# A Minibinder for Proteophosphoglycan 5

How does a small helical protein hold a surface that is both charged and greasy? Our site on Proteophosphoglycan 5 mixes carboxylates, which need polar partners, with aromatic rings, which favor close nonpolar contact.

Here is the target: MTIHRPGLPEDLPPGEALWGRWALLAAIGATTAEEQRASGYRTGLWVDAEGLHHDDSGCTWWTMSRLGEGRFVLYGEDESSGVKWHRTPIDMLAGGPDWLPYDELRDRIEGYELGCVYWYEDGAWARAPYPDDLRDDGLDCGMSGFVDREQVLGELSDRVDDPDGDGVGTAGFLADAEAHRLRPEFLLGRLRPARHDDAPLDLPAVARALDLAGLTGSS

And here is the starting binder, 64 residues long: SEKARIEALVEAAVRDPGLTPRVLEAAKLPVHARWARLYLRKAIHENPGDPEIVRNAERILARV

This is the structural model for those sequences.
Amino acid sequence: MTIHRPGLPEDLPPGEALWGRWALLAAIGATTAEEQRASGYRTGLWVDAEGLHHDDSGCTWWTMSRLGEGRFVLYGEDESSGVKWHRTPIDMLAGGPDWLPYDELRDRIEGYELGCVYWYEDGAWARAPYPDDLRDDGLDCGMSGFVDREQVLGELSDRVDDPDGDGVGTAGFLADAEAHRLRPEFLLGRLRPARHDDAPLDLPAVARALDLAGLTGSS
Amino acid sequence: SEKARIEALVEAAVRDPGLTPRVLEAAKLPVHARWARLYLRKAIHENPGDPEIVRNAERILARV
Repeated sequence: MTIHRPGLPEDLPPGEALWGRWALLAAIGATTAEEQRASGYRTGLWVDAEGLHHDDSGCTWWTMSRLGEGRFVLYGEDESSGVKWHRTPIDMLAGGPDWLPYDELRDRIEGYELGCVYWYEDGAWARAPYPDDLRDDGLDCGMSGFVDREQVLGELSDRVDDPDGDGVGTAGFLADAEAHRLRPEFLLGRLRPARHDDAPLDLPAVARALDLAGLTGSS
Repeated sequence: SEKARIEALVEAAVRDPGLTPRVLEAAKLPVHARWARLYLRKAIHENPGDPEIVRNAERILARV
């Protein structure tokens, strides 16, 4: 799946699937040390009370919040976004539903710290209208690693043992995460550290992140 | 906060290019460089009729 520049709502998978992919990748990398890191310096992928986060410590930062009843908001910035710098002002909240976290979003806009907003309701993504001369809203650089399901599966395969060597178990974990019915005990029993990470697995932190993200099917 | 310190430093440097080395030193960490670039671009955006500020900001931005 290719994300346009600027992005289209149709470039994004269903909100539940996007949430599941992102949350699973965030959870398998969770550690107690990162849970305790000072606000504003935390990097990588993580879950907290606000939702899902992606921050590369430089050019991109994103949050996805779940508002219940199949409603999500995706917001953040990659430096490729021209939205906040556009010569004719763009109201990136135009046409937004009443349930958006407007106080938070407007505060970030006033501080020049927001470049992109998408929302999901009734099975569909939407965004504000853009003028024809906007070249990019940063969605591609910010979200392509989650939108490309094969890339997500590849990332997951590096961290999950596949004793049959056929990828079926790993694909099953991804599918269960996308459906929000992951059985955590089966995943936790198969995890290994990332190949490029010297830190040992922190299975209690992974379990907490899975639970906080709501991936486990408990209600 | 470091974010506020970098904002103040950038605001000063776009009006006094002799402060450019102070911005570059402050912006060594990637997240600090992100804040510096933010405030440099903000200065350009808010001062489009001031060619000295725009020029100074652009010269620093090319180096951050």

Every structure and outcome we discuss is a computational prediction, untested by experiment.

The binder mainly presents its third helix. Its R34 pairs with target D55, and its R37 and R41 with target E79, while L38, K42 and H45 lie against target W85 and Y112. We compare each mutant with the template, meaning the best design so far.

## The third helix

If the binder is given R37K+L38M+R41S, it is predicted to bind far worse. No reliable binding arrangement emerges. Both arginines that pair with target E79 are replaced, along with the leucine against W85 and Y112, so we cannot assign individual blame.

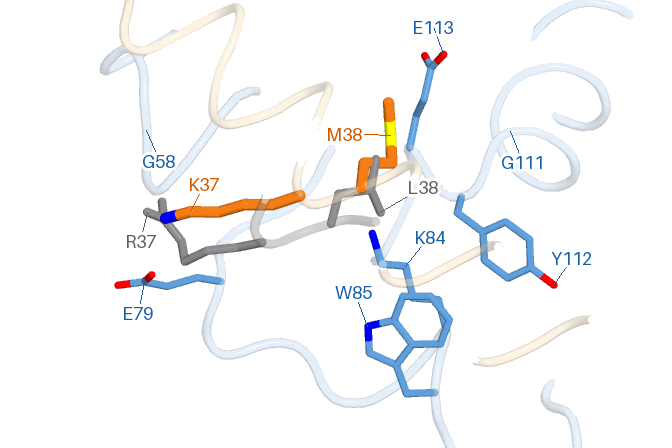
Binder substitutions L38M and R37K near target E79, W85 and Y112, with old side chains gray, new ones orange and target residues blue. The close-ups each come from a single predicted structure, whose polar contacts are dashed; the description keeps to bonds found in a majority of the models.

According to the prediction, V31I makes the binder better at holding the target. Like valine, isoleucine rests against target Y41 and makes a backbone hydrogen bond with target S57. Its extra carbon plausibly improves the fit against the ring. This becomes the template.

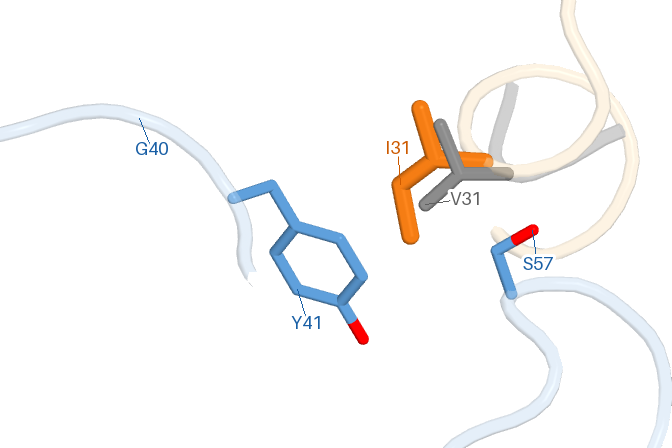
V31I beside target Y41 and S57.

The P30L+K42R+H45F mutant is expected to bind more avidly than the template. The partners stay the same: target S57 for position 30, and target W85 and Y112 for positions 42 and 45. Binder E46 also gains a hydrogen bond to Y112. Phenylalanine and arginine may cover the rings better, though neither is tested alone. We keep all three.

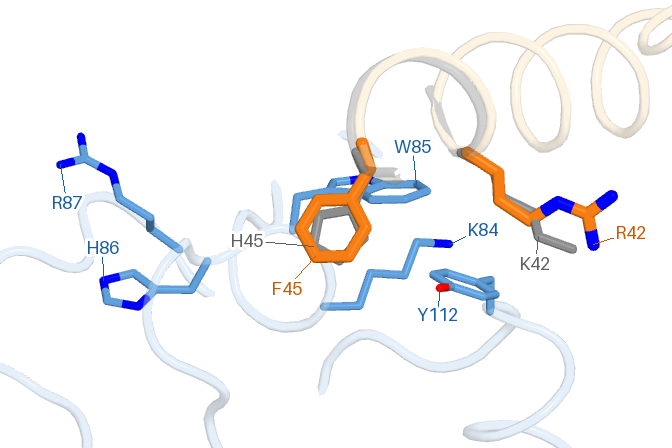
H45F and K42R with target W85, R87 and Y112.

## The first two helices and the loop

In the A12R variant, the predicted interaction is greatly weakened, and the binder sits differently. Neither residue at this first-helix position makes steady target contact, so the cause may be indirect, perhaps a bulky charge disturbing the binder's fold.

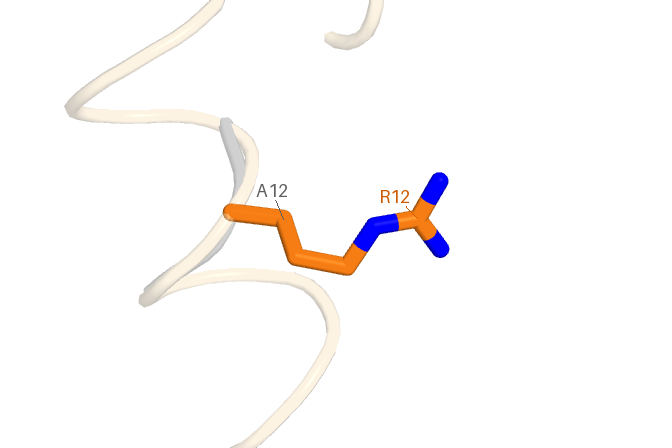
A12R, with the old binder laid onto the new pose and no target residue close enough to draw.

Now, when it comes to L29N, predicted binding stays about where it was. Neither leucine nor asparagine in this loop engages the target consistently, and the template stands.

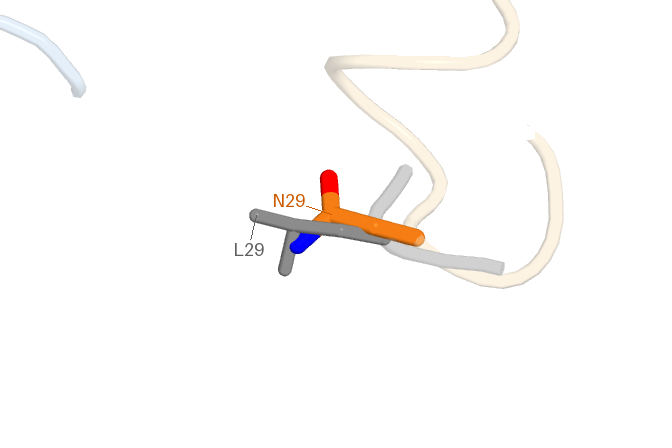
L29N, with no target residue near enough to show.

Given E2I+R22E+L29N, the binder is expected to bind much as before. These positions, in the first helix, second helix and loop, have no lasting target contact before or after. Binder L30 slips off target S57 at no evident cost. We keep none of these changes.

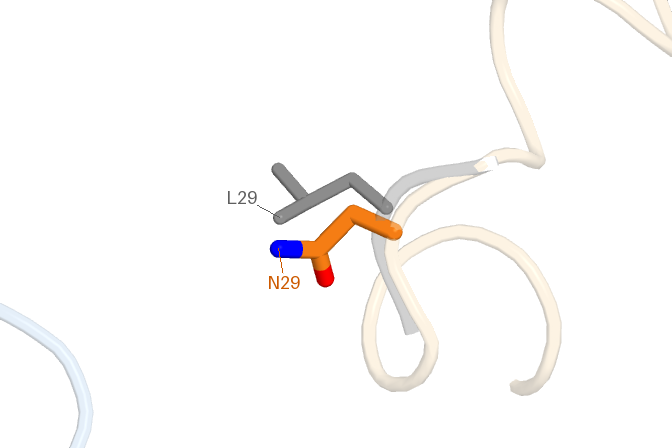
L29N in this mutant, with no target residue within drawing range.

## The acidic and aromatic patches

The prediction is that R37A+L38V+F45Y makes the binder far worse at holding the target. It finds no convincing placement. Alanine cannot reproduce R37's salt bridge to target E79 or its hydrogen bond to the G58 backbone. Against target W85 and Y112, valine shortens one side chain and tyrosine adds a hydroxyl to another. Any of these could contribute.

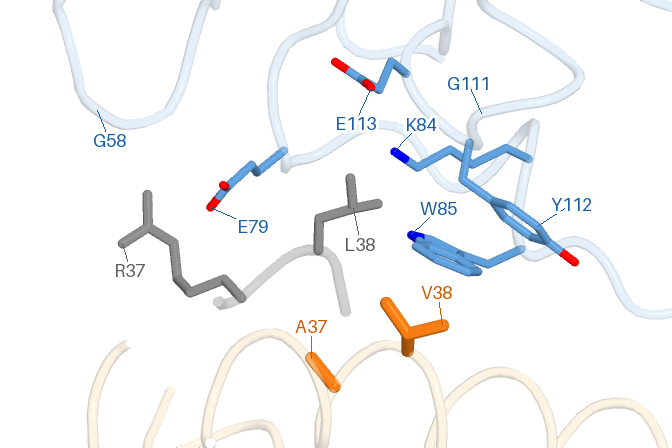
L38V and R37A laid onto the earlier pose, near target G58, E79, W85 and Y112.

The R42S mutant is predicted to bind far less avidly than the template. Its position on the target becomes uncertain. Arginine here lies along target W85 and Y112, as lysine did originally, which suggests that the rings need a long side chain and serine falls short.

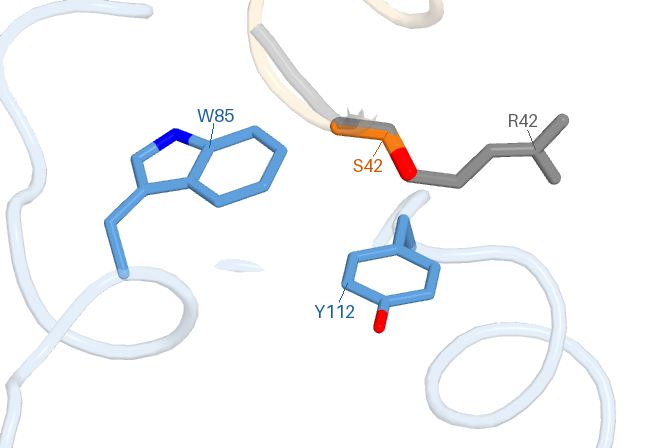
R42S laid onto the earlier pose, beside target W85 and Y112.

In the E2N+R34K+F45L variant, the modelled interaction is much weaker, with no dependable pose. Binder E2 has no steady contact to lose. But R34 pairs with target D55 and leans on W61, where lysine would keep the charge without the flat guanidinium group. Leucine also removes a ring from beside target W85 and Y112. We cannot separate these effects.

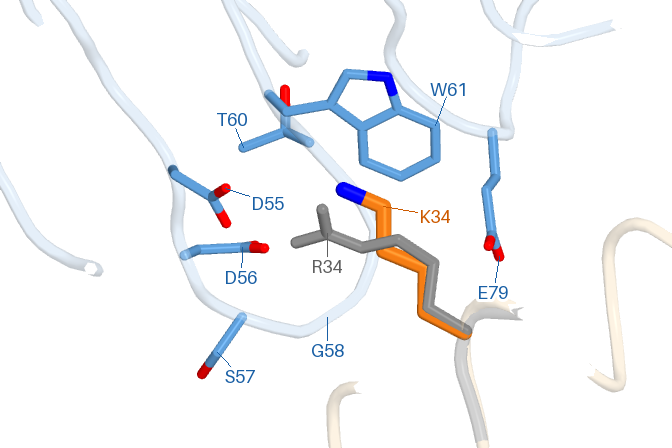
R34K laid onto the earlier pose, near target D55 and W61.

## The edge by target S39 and Y41

When it comes to E2I+E7R+L29N, predicted binding gets better. Binder N29 now hydrogen-bonds to the backbone of target S39, I2 grazes target Y41, and R7 has no steady partner. Binder H32 settles against Y41 and recovers a hydrogen bond it had in the starting design, while E46 loses its bond to Y112.

Remember that L29N made little difference alone or with E2I+R22E. E7R might help indirectly by shifting the binder's charge, but it is never tested alone, so the credit goes to the combination. This is our new template.

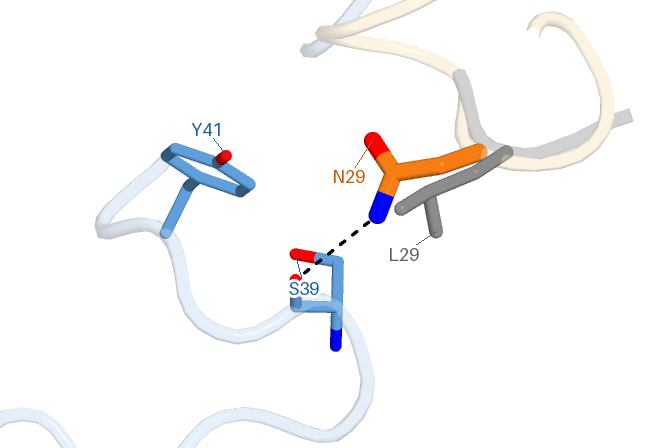
L29N with target S39 and Y41.

## Side chains along the contact face

If we give the binder R37K+L38R+F45N, it is expected to bind far worse. The model cannot place it with confidence. In the template, L38 touches target W85, Y112 and E113, while F45 meets W85, R87 and Y112 and makes a backbone hydrogen bond to R87. Polar replacements probably suit this surface poorly, but the arginine facing target E79 changes too.

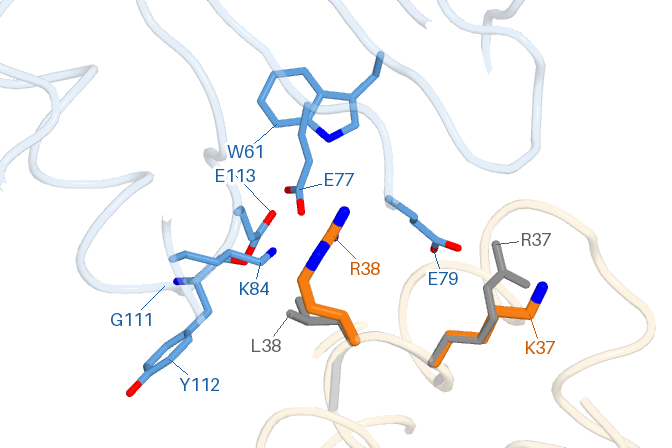
L38R and R37K laid onto the earlier pose, near target E79, Y112 and E113.

According to the prediction, R37K alone makes the binder much worse at holding the target. Lysine keeps the salt bridge to target E79 but loses the hydrogen bond to the G58 backbone. So charge appears insufficient: arginine's branched tip can serve both partners at once.

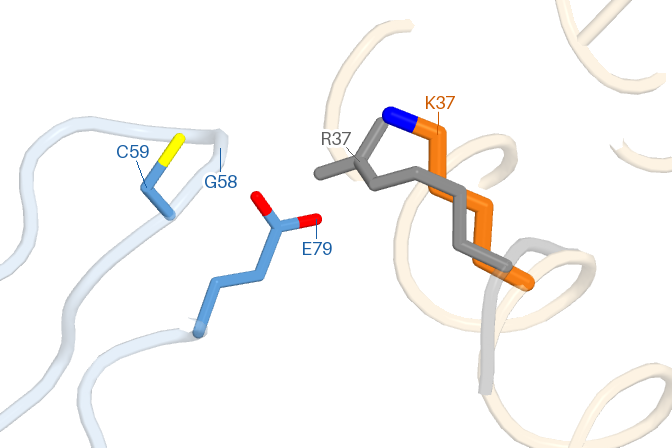
R37K with target G58, C59 and E79.

The H32G mutant is expected to bind far less avidly than the template. Glycine gives up histidine's hydrogen bond and close fit with target Y41, and may also loosen the helix. Binder R34 gains contact with target G58, but N29, W35 and L38 let go of target S39, Y41 and E113, respectively. Histidine seems to steady more than its own contact.

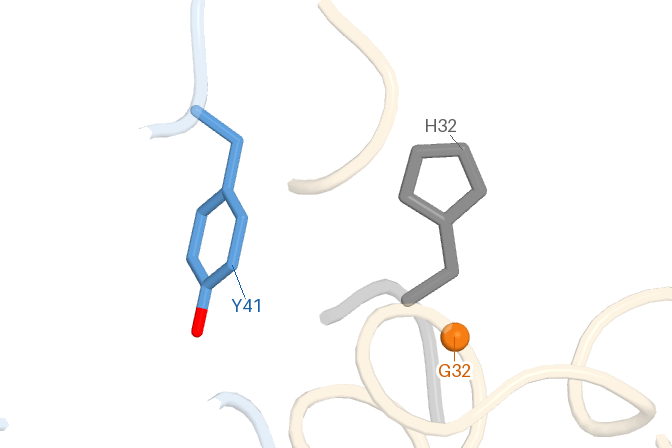
H32G beside target Y41.

In the F45G variant, the computed interaction is sharply weakened, and no trustworthy arrangement remains. The ring against target W85, R87 and Y112 is gone. Every design with a well-defined pose has histidine or phenylalanine here, suggesting that a ring matters, although the F45Y-containing mutant warns that a ring is no guarantee.

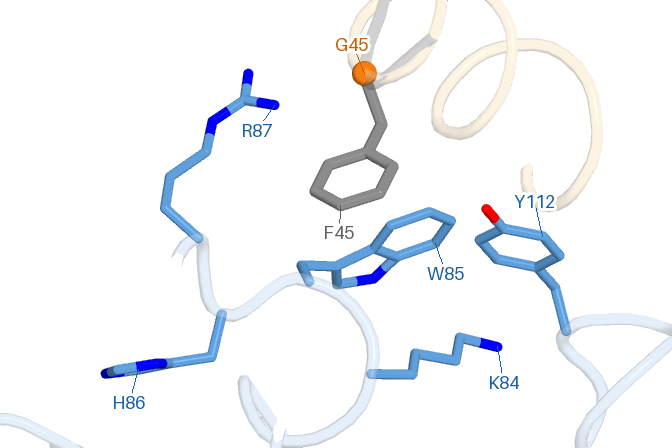
F45G laid onto the earlier pose, near target W85, R87 and Y112.

Now, with L38Y, predicted binding gets far worse. The binder has no clear seat on the target. Leucine fits among target W85, Y112 and E113, where a rigid tyrosine may be too large. Methionine, valine and arginine also fared badly here, though always alongside other substitutions.

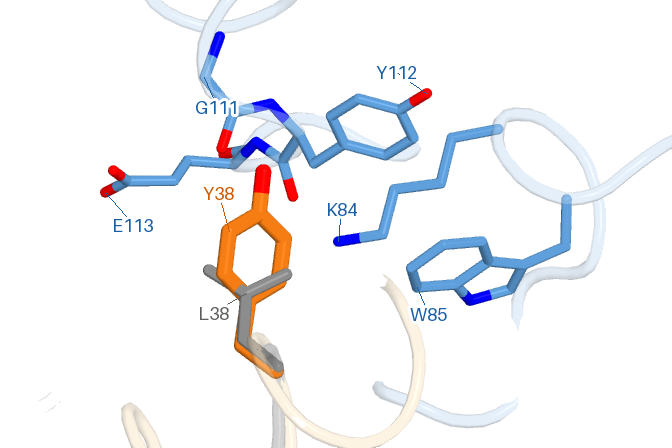
L38Y laid onto the earlier pose, among target W85, Y112 and E113.

If the binder is given Y39S, it is predicted to bind worse. The tyrosine only brushes target E113, and serine loses that contact. Binder K3 now rests against E113, and R34 picks up a hydrogen bond to target Y41 and a salt bridge to D56. Meanwhile, binder N29 releases target S39 and H32 releases Y41. The tyrosine may therefore help set the binder's orientation.

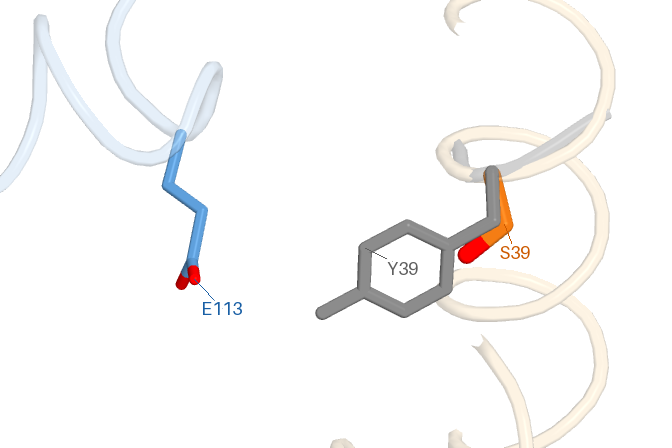
Y39S near target E113.

By the prediction, N29D+R34F+Y39F makes the binder far worse at holding the target. Its placement is unresolved. Aspartate lacks the amide of N29, which bonds to the target S39 backbone. Phenylalanine at 34 cannot pair with target D55, and at 39 it removes a hydroxyl near target E113. The lost salt bridge is a plausible cause, but it is not isolated.

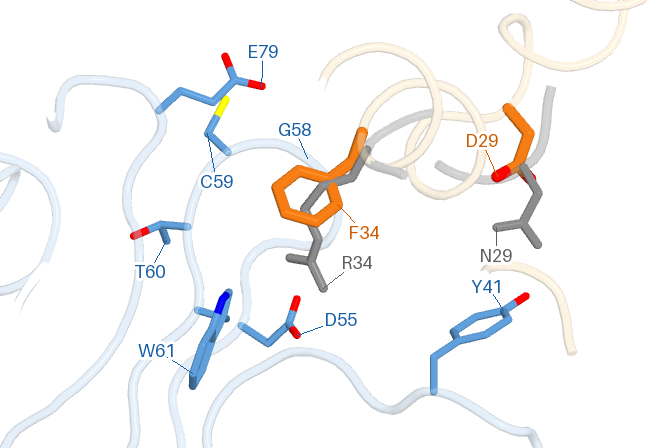
R34F and N29D laid onto the earlier pose, near target Y41, D55 and W61.

## The whole interface

The best design carries E2I+E7R+L29N+P30L+V31I+K42R+H45F. It is predicted to bind far better than the starting binder, with a confidently modelled interface.

Its sequence is: SIKARIRALVEAAVRDPGLTPRVLEAAKNLIHARWARLYLRRAIFENPGDPEIVRNAERILARV

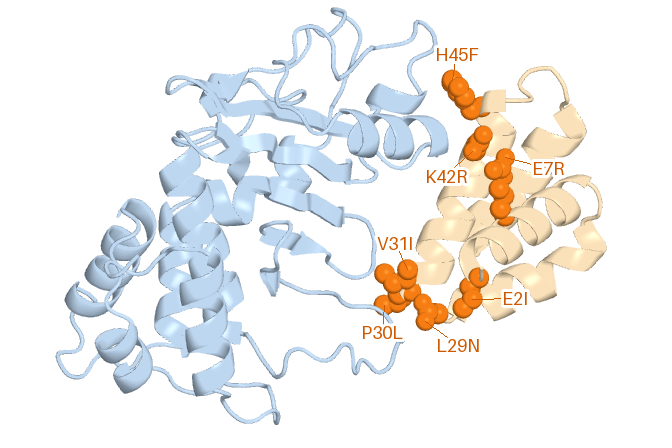
The final complex, with the target pale blue, the binder pale orange and side chains that differ from the start as orange spheres.

So what does this target want? At its acidic patch, the predictions favor arginines: binder R34 for target D55 and W61, and R37 and R41 for target E79. The evidence is clearest at 37, where the side chain also reaches the target G58 backbone. Positions 34 and 41 were only changed in combination.

Against target W85 and Y112, they favor leucine at binder position 38, a long side chain such as arginine at 42, and phenylalanine at 45. Around target Y41, they favor isoleucine at 31 and histidine at 32. Binder N29, L30 and W35 complete that edge, and K3 pairs with target E113.

The predictions argue against lysine at 37, tyrosine at 38, and trimming positions 32, 39, 42 or 45 to glycine or serine. They also disfavor arginine at 12, a reminder that a residue can matter without steadily touching the target.